The target is cytochrome c.

Target sequence: MRRIILGCVMLASMTWAKNVPAANDALYQKECASCHFGYQPALLNASGWQKVMGNLQDHFGTDASLSQKEHDAILTYVTQNAGNSKLTQGNTTMRISQSPYFIKEHRRIPERLIDQPEVKSLSQCAACHTKAEQGDYSERTIVIPNYGRWE

Starting minibinder: MEEELTKDEVRAFIRYLYENGYIEMGGEYGKYPLSKLPPEARAKLEEYARRSKALRMILERLRRAQ

Modelled complex:
């Protein structure tokens, strides 16, 4: 009889190359996830976050300005937890969707699946990534509305 | 002068616009222009734009996308 308690190893081997830490900071959630999905800090590199936080008076077409205290606390949080992996490599912008890796991974999705009412745009990560709130972007958790699992 | 909306009121309405696909958080407003908003939502946005800089900026962006 094999006594390989490495059933735990099988669980560990299912850990996720694409996963990122959840965005658990309470101030970040209150101030940055009130209008839209609260993108985890590791989805953008530090220079990208500095650009986002430096342009809050025109935050993608609207005013999301914060008090100086809130701004400094959030800037510290997002830059300390910023991405430094293939997820962010080559992205010189303040847009998560402009990374080469993001574009590569989403280019094969037919536009009709993105355009449907249940999704609307690729900015709505949780529409397909069923555990996006926990930072789990693994392929095993993807379910596309009116299509199913993505391979 | 009309009373300014609170931060929470503004954010709740922006979230409503976002969740319904009337705006995109990527700063691209071309998929759902102002003409596709339900009449009640359009009327509320026009009222709220007089009471919030953030919503005035959104209204101006949606108008340019038409």

Nothing here was measured at the bench: the structures and all effects on binding are a model's predictions.

## Trial 1: the loop and helix 3

K31E+K53N+A54H is predicted to bind far more weakly than the starting design, which remains the incumbent. In the original binder, loop residue K31 forms a salt bridge with target D115 and a hydrogen bond to the backbone of target K120. On helix 3, K53 pairs with target D63, and A54 sits against that same aspartate. The mutant cannot be placed reliably on the target. Removing positive charges that face acidic residues is a plausible cause, as is crowding from the histidine, but the effects cannot be separated.

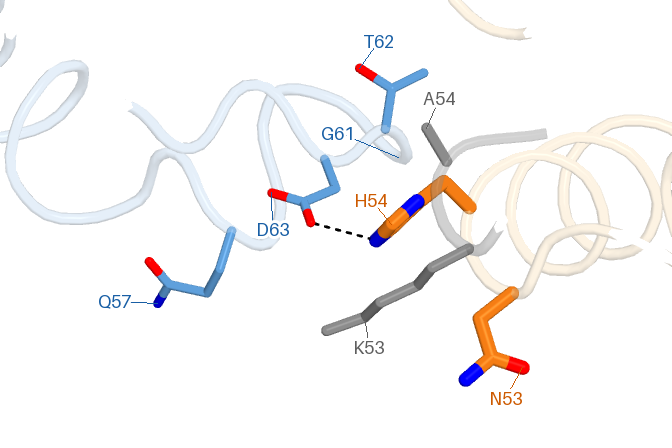
A54H and K53N near target Q57, G61, T62 and D63, with old side chains in gray, new ones in orange and target residues in blue. These views use one predicted model apiece and draw its polar contacts as dashes; the text follows the consensus of the predictions, so the two can differ.

## Trial 2: arginine 11

With R11H, predicted binding is essentially unchanged, and the mutation is not kept. Binder R11, on helix 1, lies across target E31, S34 and C35 and makes a salt bridge with E31. The shorter histidine loses E31 but stays against S34 and C35, adding a hydrogen bond to S34. Either that bond compensates or the salt bridge contributes little.

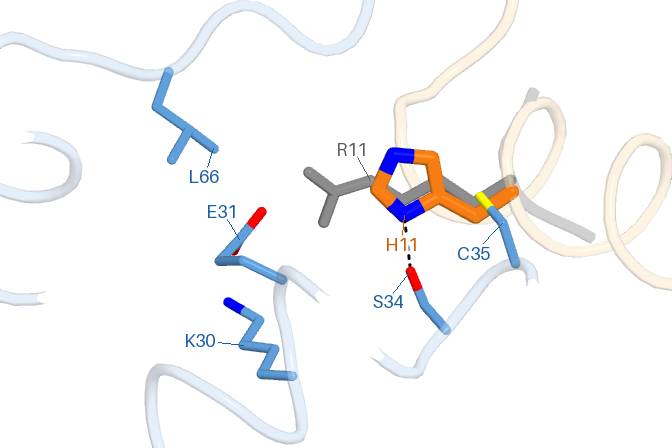
R11H beside target E31, S34 and C35.

## Trial 3: tyrosine 18

Y18F ranks about level with the incumbent, which stays. The phenylalanine on helix 1 keeps the tyrosine's contacts with target H36 and Q124, including a hydrogen bond from the binder backbone, and also touches target S123. In the binder's loop, E24 and M25 slip off target S121 and H36. The tyrosine hydroxyl appears dispensable as long as a ring remains.

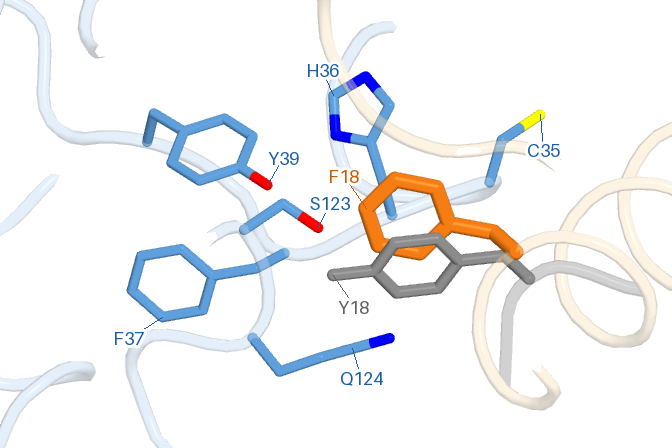
Y18F among target H36, F37, S123 and Q124.

## Trial 4: isoleucine 58

I58N sharply reduces predicted binding and is dropped. The isoleucine on helix 3 rests against target T62, and with asparagine there the model finds no dependable arrangement of the complex. A branched hydrocarbon can cover the threonine's methyl group, whereas an amide is costly to bury without hydrogen-bond partners. This suggests a need for a nonpolar side chain, either for the contact itself or to support the helix.

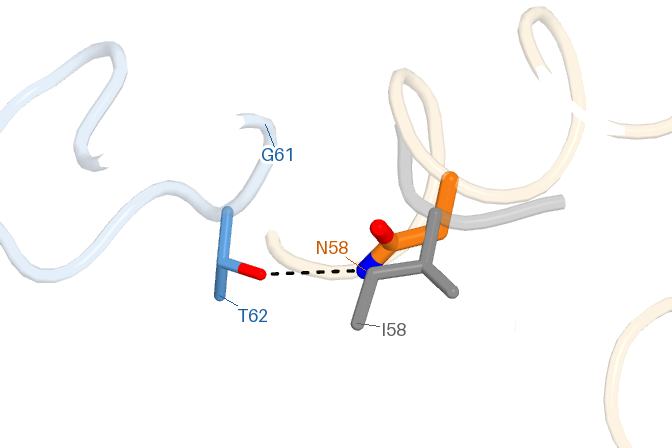
I58N next to target G61 and T62.

## Trial 5: helix 1 and tyrosine 29

R11E+E19D+Y29L ranks far worse, so the starting design holds. No trustworthy complex emerges, leaving only the old contacts to reason from. Binder position 11 now puts a negative charge near target E31, which could repel it. The binder also shortens E19, whose backbone bonds to target K120, and loses the Y29 hydroxyl that bonds to the backbone of target F60. Any of these could contribute.

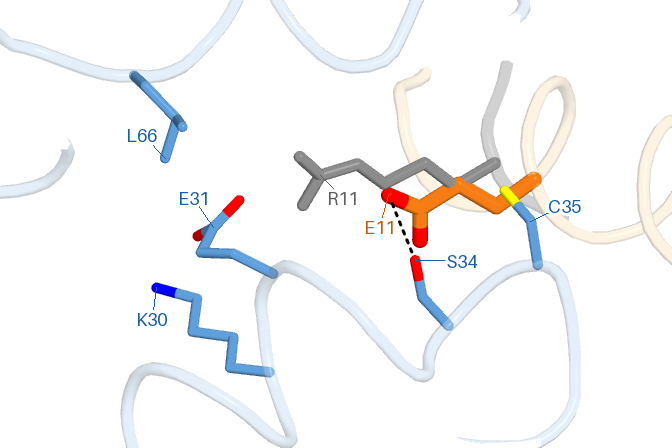
R11E with target K30, E31, S34 and C35.

## Trial 6: helix 1 and lysine 31

R11I+N20L+K31N leaves predicted binding about where it was and is not adopted. Binder I11 keeps against target S34 and C35 without a salt bridge, L20 only grazes target K120, as the asparagine did, and N31 gives up the lysine's links to target D115 and K120. Meanwhile, binder R15 and Y18 gain hydrogen bonds to the backbone of target H36 and F37, respectively. The charges at binder positions 11 and 31 look expendable, at least in this combination.

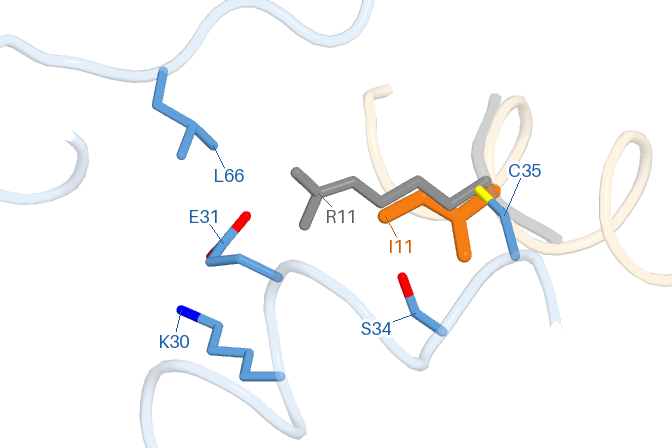
R11I alongside target E31, S34 and C35.

## Trial 7: helices 1 and 3

For R11I+K53N+M57Q the modelled interaction gets much weaker, and the set is discarded. The model cannot settle on a binding mode. Since R11I was tolerated in trial 6, suspicion falls on helix 3. There the binder loses the charge that pairs K53 with target D63, and a polar amide replaces M57, which spreads over target D58, G61, T62 and D63. Their shares of the loss are unknown.

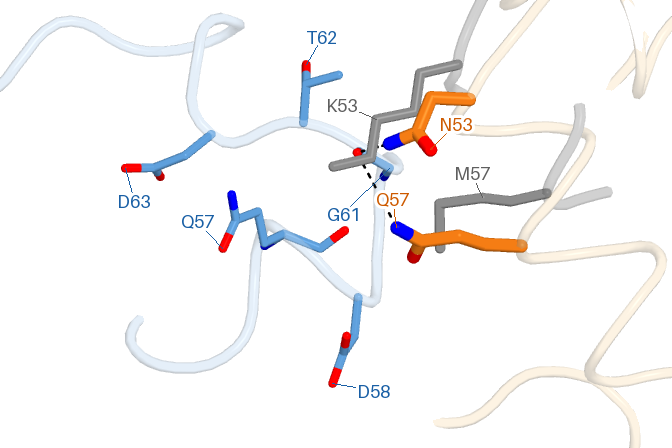
M57Q and K53N facing target D58, G61, T62 and D63.

## Trial 8: glycine 27

G27S makes no real difference to predicted binding and is left behind. The loop glycine only brushes target F60 and R95. With serine, the binder backbone here hydrogen bonds to R95, but binder Y29 loses its bond to the F60 backbone. It looks like an even trade, and it shows that the Y29 bond can be lost without an obvious penalty.

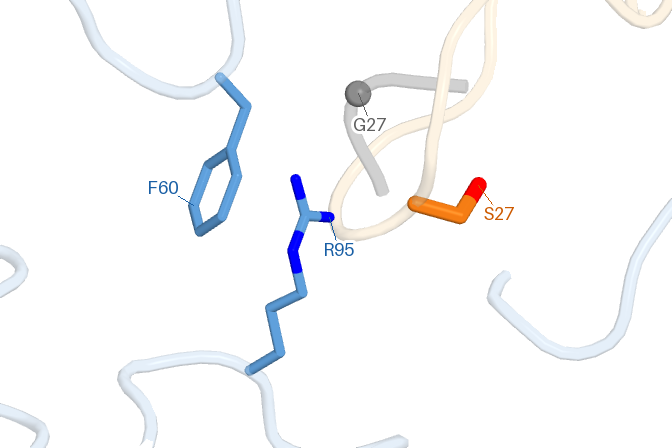
G27S near target F60 and R95.

## Trial 9: methionine 25

M25A is predicted to bind more tightly and becomes the incumbent. The loop methionine touches target H36, while alanine touches both H36 and Y39. A smaller residue reaching more of the target suggests that the long side chain was holding the loop away from these rings. The gain comes even though binder K31 loses its salt bridge with target D115.

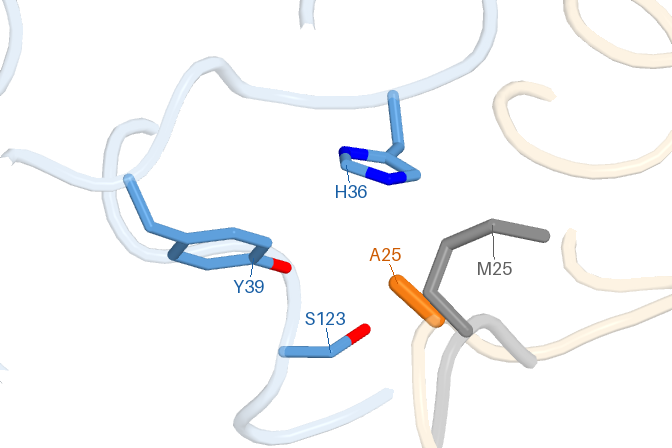
M25A beside target H36, Y39 and S123.

## Trial 10: tyrosine 18 and the loop

Y18R+E24S+Y29S is predicted to impair binding severely, so the M25A design stays. Binder R18 retains target H36 but loses the tyrosine's contacts with S123 and Q124. The serines make no lasting contact, whereas binder E24 reached target S121 and Y29 reached target F60 and G61. Binder A25 also comes away from target H36 and Y39. The loop seems to lose its seating, though no single mutation can be blamed.

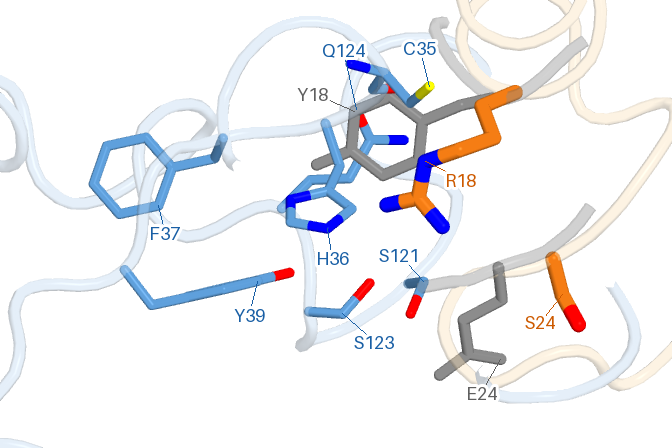
Y18R and E24S with target H36, S121, S123 and Q124.

## Trial 11: positions 18, 32 and 53

With Y18W+Y32V+K53R, predicted binding is improved, and all three mutations join M25A in the incumbent. Binder W18 keeps target H36 and Q124, extends to F37 and hydrogen bonds to S123, as suits a larger ring carrying an NH donor. Binder R53 preserves the salt bridge with target D63, and its broader charged head also bonds to the backbone of target Q57. Binder V32 makes no consistent contact, where tyrosine skimmed target K120 and S121. Both W18 and R53 offer reasonable explanations, but neither is tested alone.

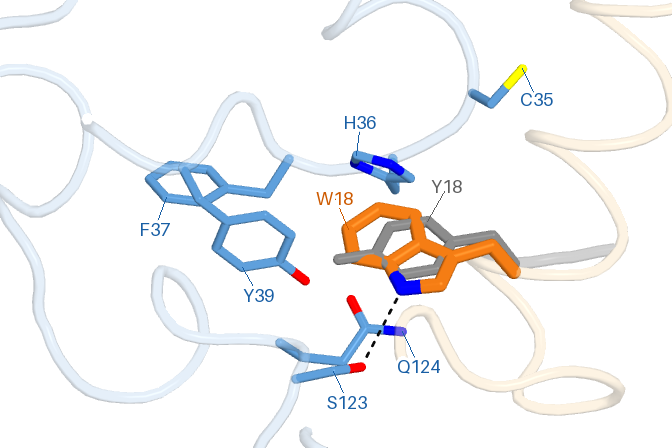
Y18W among target H36, F37, S123 and Q124.

## Trial 12: alanine 25

A25V ranks worse, and alanine is retained. Valine still meets target H36 but loses Y39. The binder's loop rearranges, gaining hydrogen bonds to target R95, S97 and Q98 while Y29 lets go of target F60 and G61. Alanine has now outranked both methionine and valine, which suggests that there is room for little more than a methyl group.

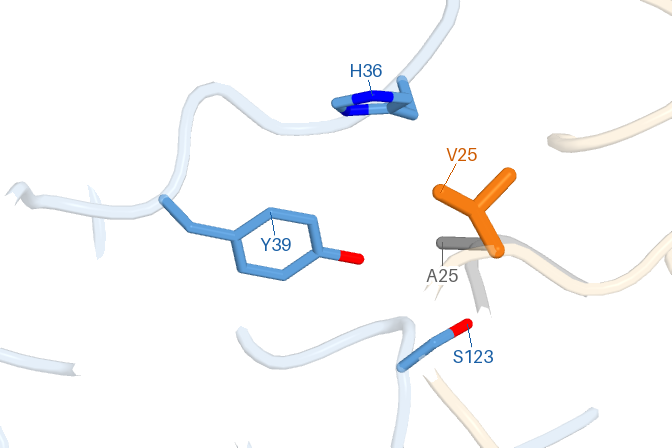
A25V against target H36, Y39 and S123.

## Trial 13: positions 6, 11 and 34

Predicted binding barely moves with T6S+R11H+L34W, and the incumbent stands. Binder loop positions 6 and 34 have no persistent contact with the target before or after. H11 behaves as in trial 2, exchanging the salt bridge with target E31 for a hydrogen bond to target S34, and it also gives up the arginine's bond to the backbone of target K30.

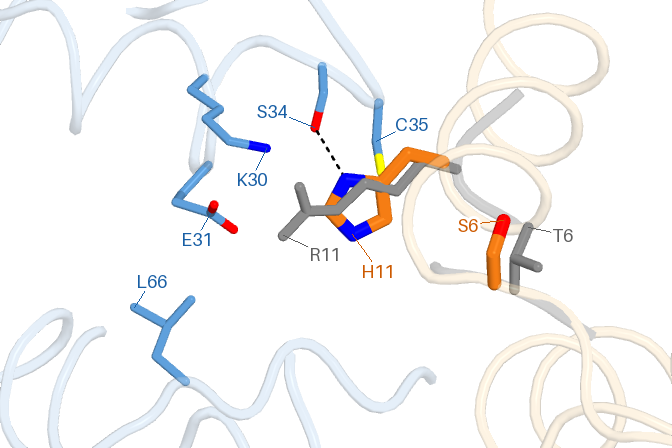
R11H and T6S, shown with target K30, E31, S34 and C35.

## Trial 14: arginine 15 and the loop

R15S+G21N+K31R is predicted to bind more weakly and is set aside. On helix 1, R15 lies along target S34 and C35 and bonds to the backbone of target A33 and H36, while serine keeps only the C35 contact. Binder N21 gains target K120 and Q124, but R31 fails to reproduce the lysine's interactions. Because losing those was tolerated in trial 6, the likelier cause is removal of R15, whose long side chain can donate hydrogen bonds to backbone carbonyls.

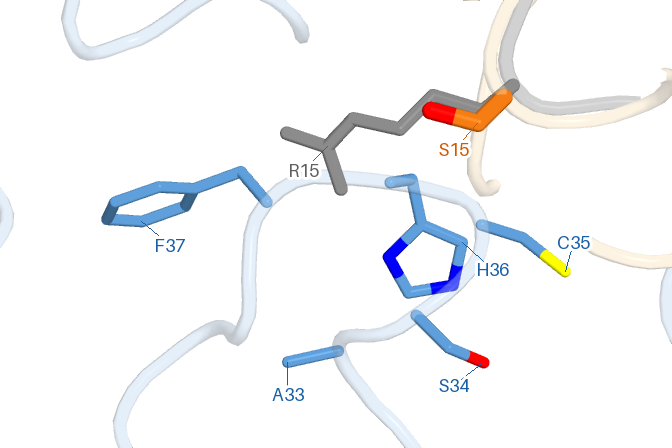
R15S next to target A33, S34, C35 and H36.

## Trial 15: positions 6, 11 and 24

The modelled interaction gets stronger with T6S+R11H+E24M, and all three are carried forward. Binder S6 stays clear of the target, and H11 again bonds to target S34. The new feature is in the loop, where E24 hardly reached target S121 and methionine lies against K120, S121 and Q124. Nearby, binder E28 bonds to target S121 and V32 meets target K120.

Since T6S and R11H brought no gain in trial 13, E24M is the probable source, though it is not tested alone. A flexible nonpolar chain may suit the hydrocarbon portions of these polar target residues.

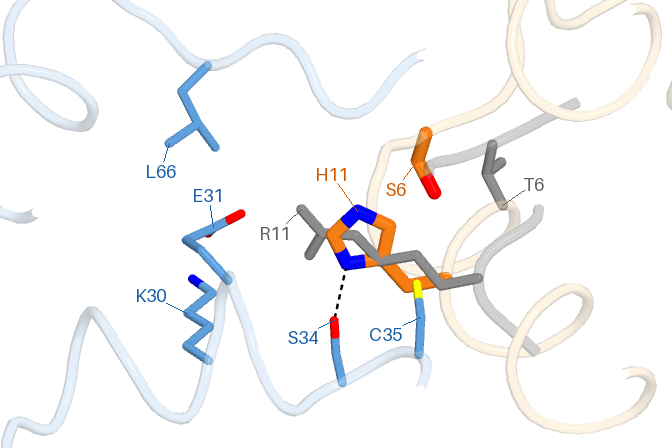
R11H and T6S in the region of target E31, S34 and C35.

## Trial 16: histidine 11 and the loop glycines

H11N+G26P+G27W reduces predicted binding, so the incumbent is unchanged. Binder N11 reproduces the histidine's contacts. P26 meets target H36, Y39 and F60, and W27 spreads across target Y39, I96, S97, F102 and S123. The binder's backbone bond to target R95 moves from position 26 to 27, and M24 loses target K120. So much new contact does not readily explain a worse result, though replacing flexible glycines may strain the loop.

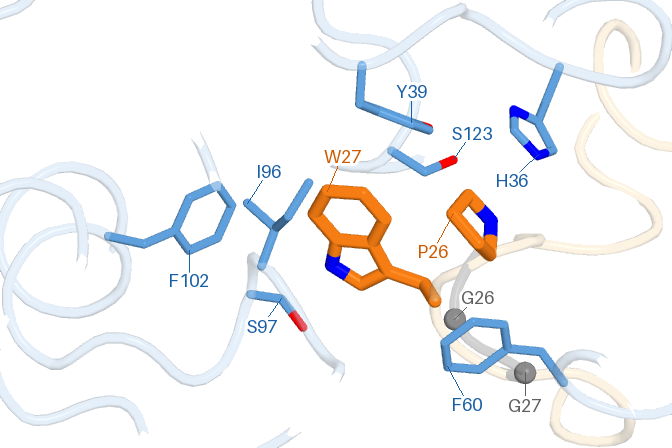
G27W and G26P with target H36, Y39, F60, I96, S97, F102 and S123, the old binder overlaid on the new pose.

## Trial 17: the loop and isoleucine 58

G26Y+Y29L+I58T ranks much worse and is not kept. Binder Y26 adds contacts around target Y39 and R95 to S97, but L29 loses the tyrosine's bond to target F60, and M24 comes off target K120 and Q124. On helix 3, T58 replaces the isoleucine's nonpolar contact with hydrogen bonds to target G61 and T62. The result fits the dislike of polarity suggested by I58N, although the loop mutations could matter as much.

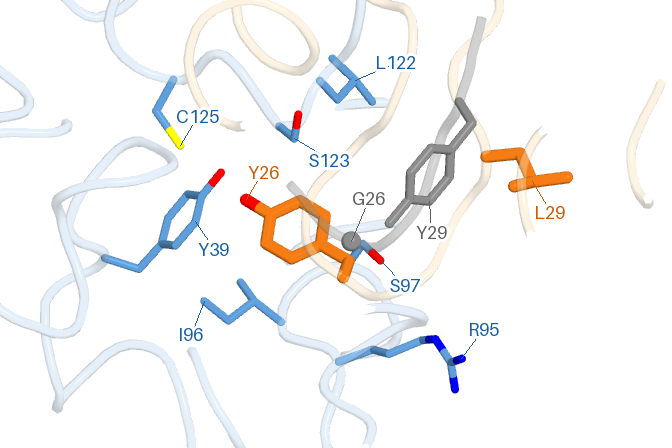
G26Y and Y29L with target Y39, R95, I96, S97 and S123.

## Trial 18: arginine 53

R53G is predicted to impair binding, and the arginine stays. Glycine loses both the salt bridge with target D63 and the hydrogen bond to the backbone of target Q57. This single mutation supports the value of a long, positive side chain here, in keeping with the poor showing of both sets containing K53N. Glycine may also destabilize helix 3.

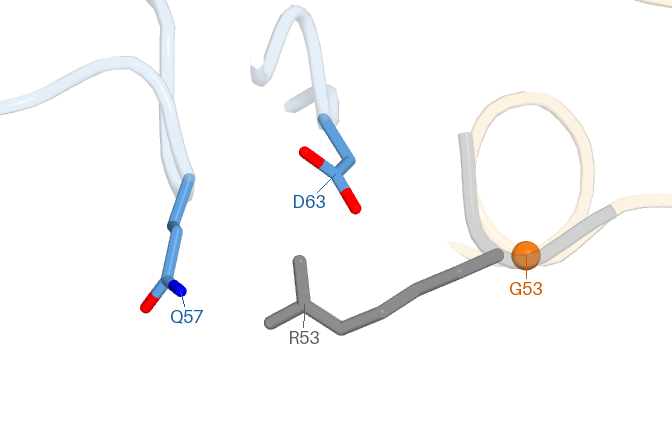
R53G opposite target Q57 and D63.

## Trial 19: positions 24, 31 and 54

M24T+K31Y+A54Q brings a large drop in predicted binding and is rejected. The short binder T24 only skims target S121 and S123, giving up the methionine's hold on K120 and Q124. Binder Y31 leaves target K120 and bonds to the F60 backbone instead, while Q54 keeps the alanine's contacts with target T62 and D63. Binder K7 also loses its salt bridge with target E70. Uncovering the patch around target K120 is a plausible cause, but the mutations are not separated.

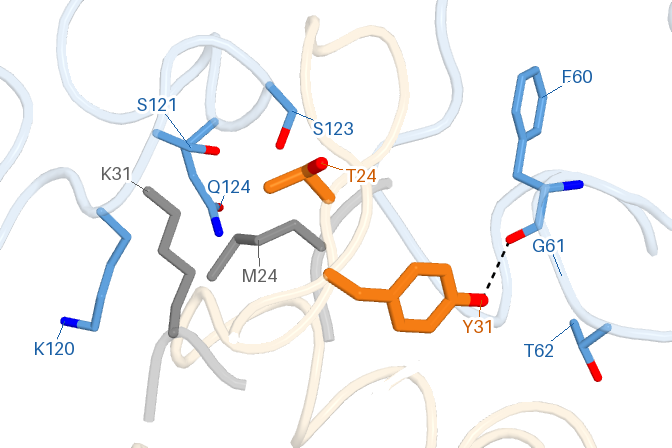
M24T and K31Y with target F60, K120, S121, S123 and Q124.

## What the predictions favor

The best design is the incumbent from trial 15, carrying T6S+R11H+Y18W+E24M+M25A+Y32V+K53R. It ranks far better than the start, and its interface is predicted with confidence.

Final minibinder: MEEELSKDEVHAFIRYLWENGYIMAGGEYGKVPLSKLPPEARAKLEEYARRSRALRMILERLRRAQ

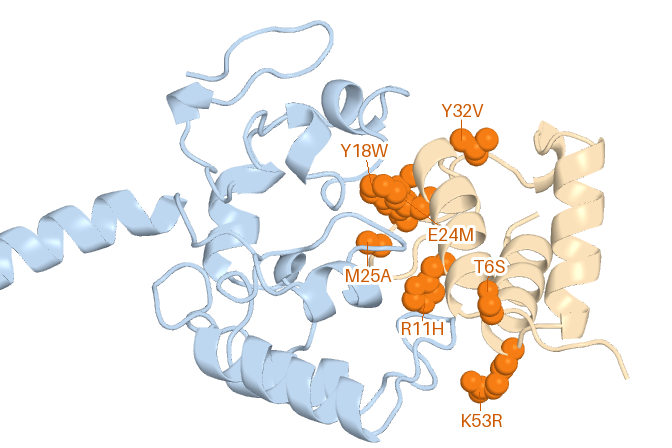
The whole final complex, with the target in pale blue, the binder in pale orange and side chains that differ from the start as orange spheres.

On binder helix 1, the predictions favor an aromatic residue at 18 against target H36 and Q124, with tryptophan also reaching F37, and an arginine at 15 bonding to the target backbone around A33 and S34. Position 11 accepts arginine or histidine and does not need its salt bridge. Binder K7, paired with target E31 and E70, and I14, against target C35, are never varied.

In the binder's loop, they favor alanine at 25 against target H36 and Y39, and probably methionine at 24 across target K120, S121 and Q124. Glycine at 26 and tyrosine at 29 are sensible to keep, since every set replacing either ranks worse, though neither is changed alone.

On helix 3, they favor a long positive residue at 53 for target D63, nonpolar isoleucine at 58 for target T62 and, less certainly, methionine at 57.

The clearest things to avoid are a polar residue at binder position 58, extra bulk at 25 and removing the side chain at 53. Large residues at 26 and 27 and an acid facing target E31 are also suspect, on evidence from combined mutations. Added contacts alone are a poor guide, since several variants gain them and still rank worse.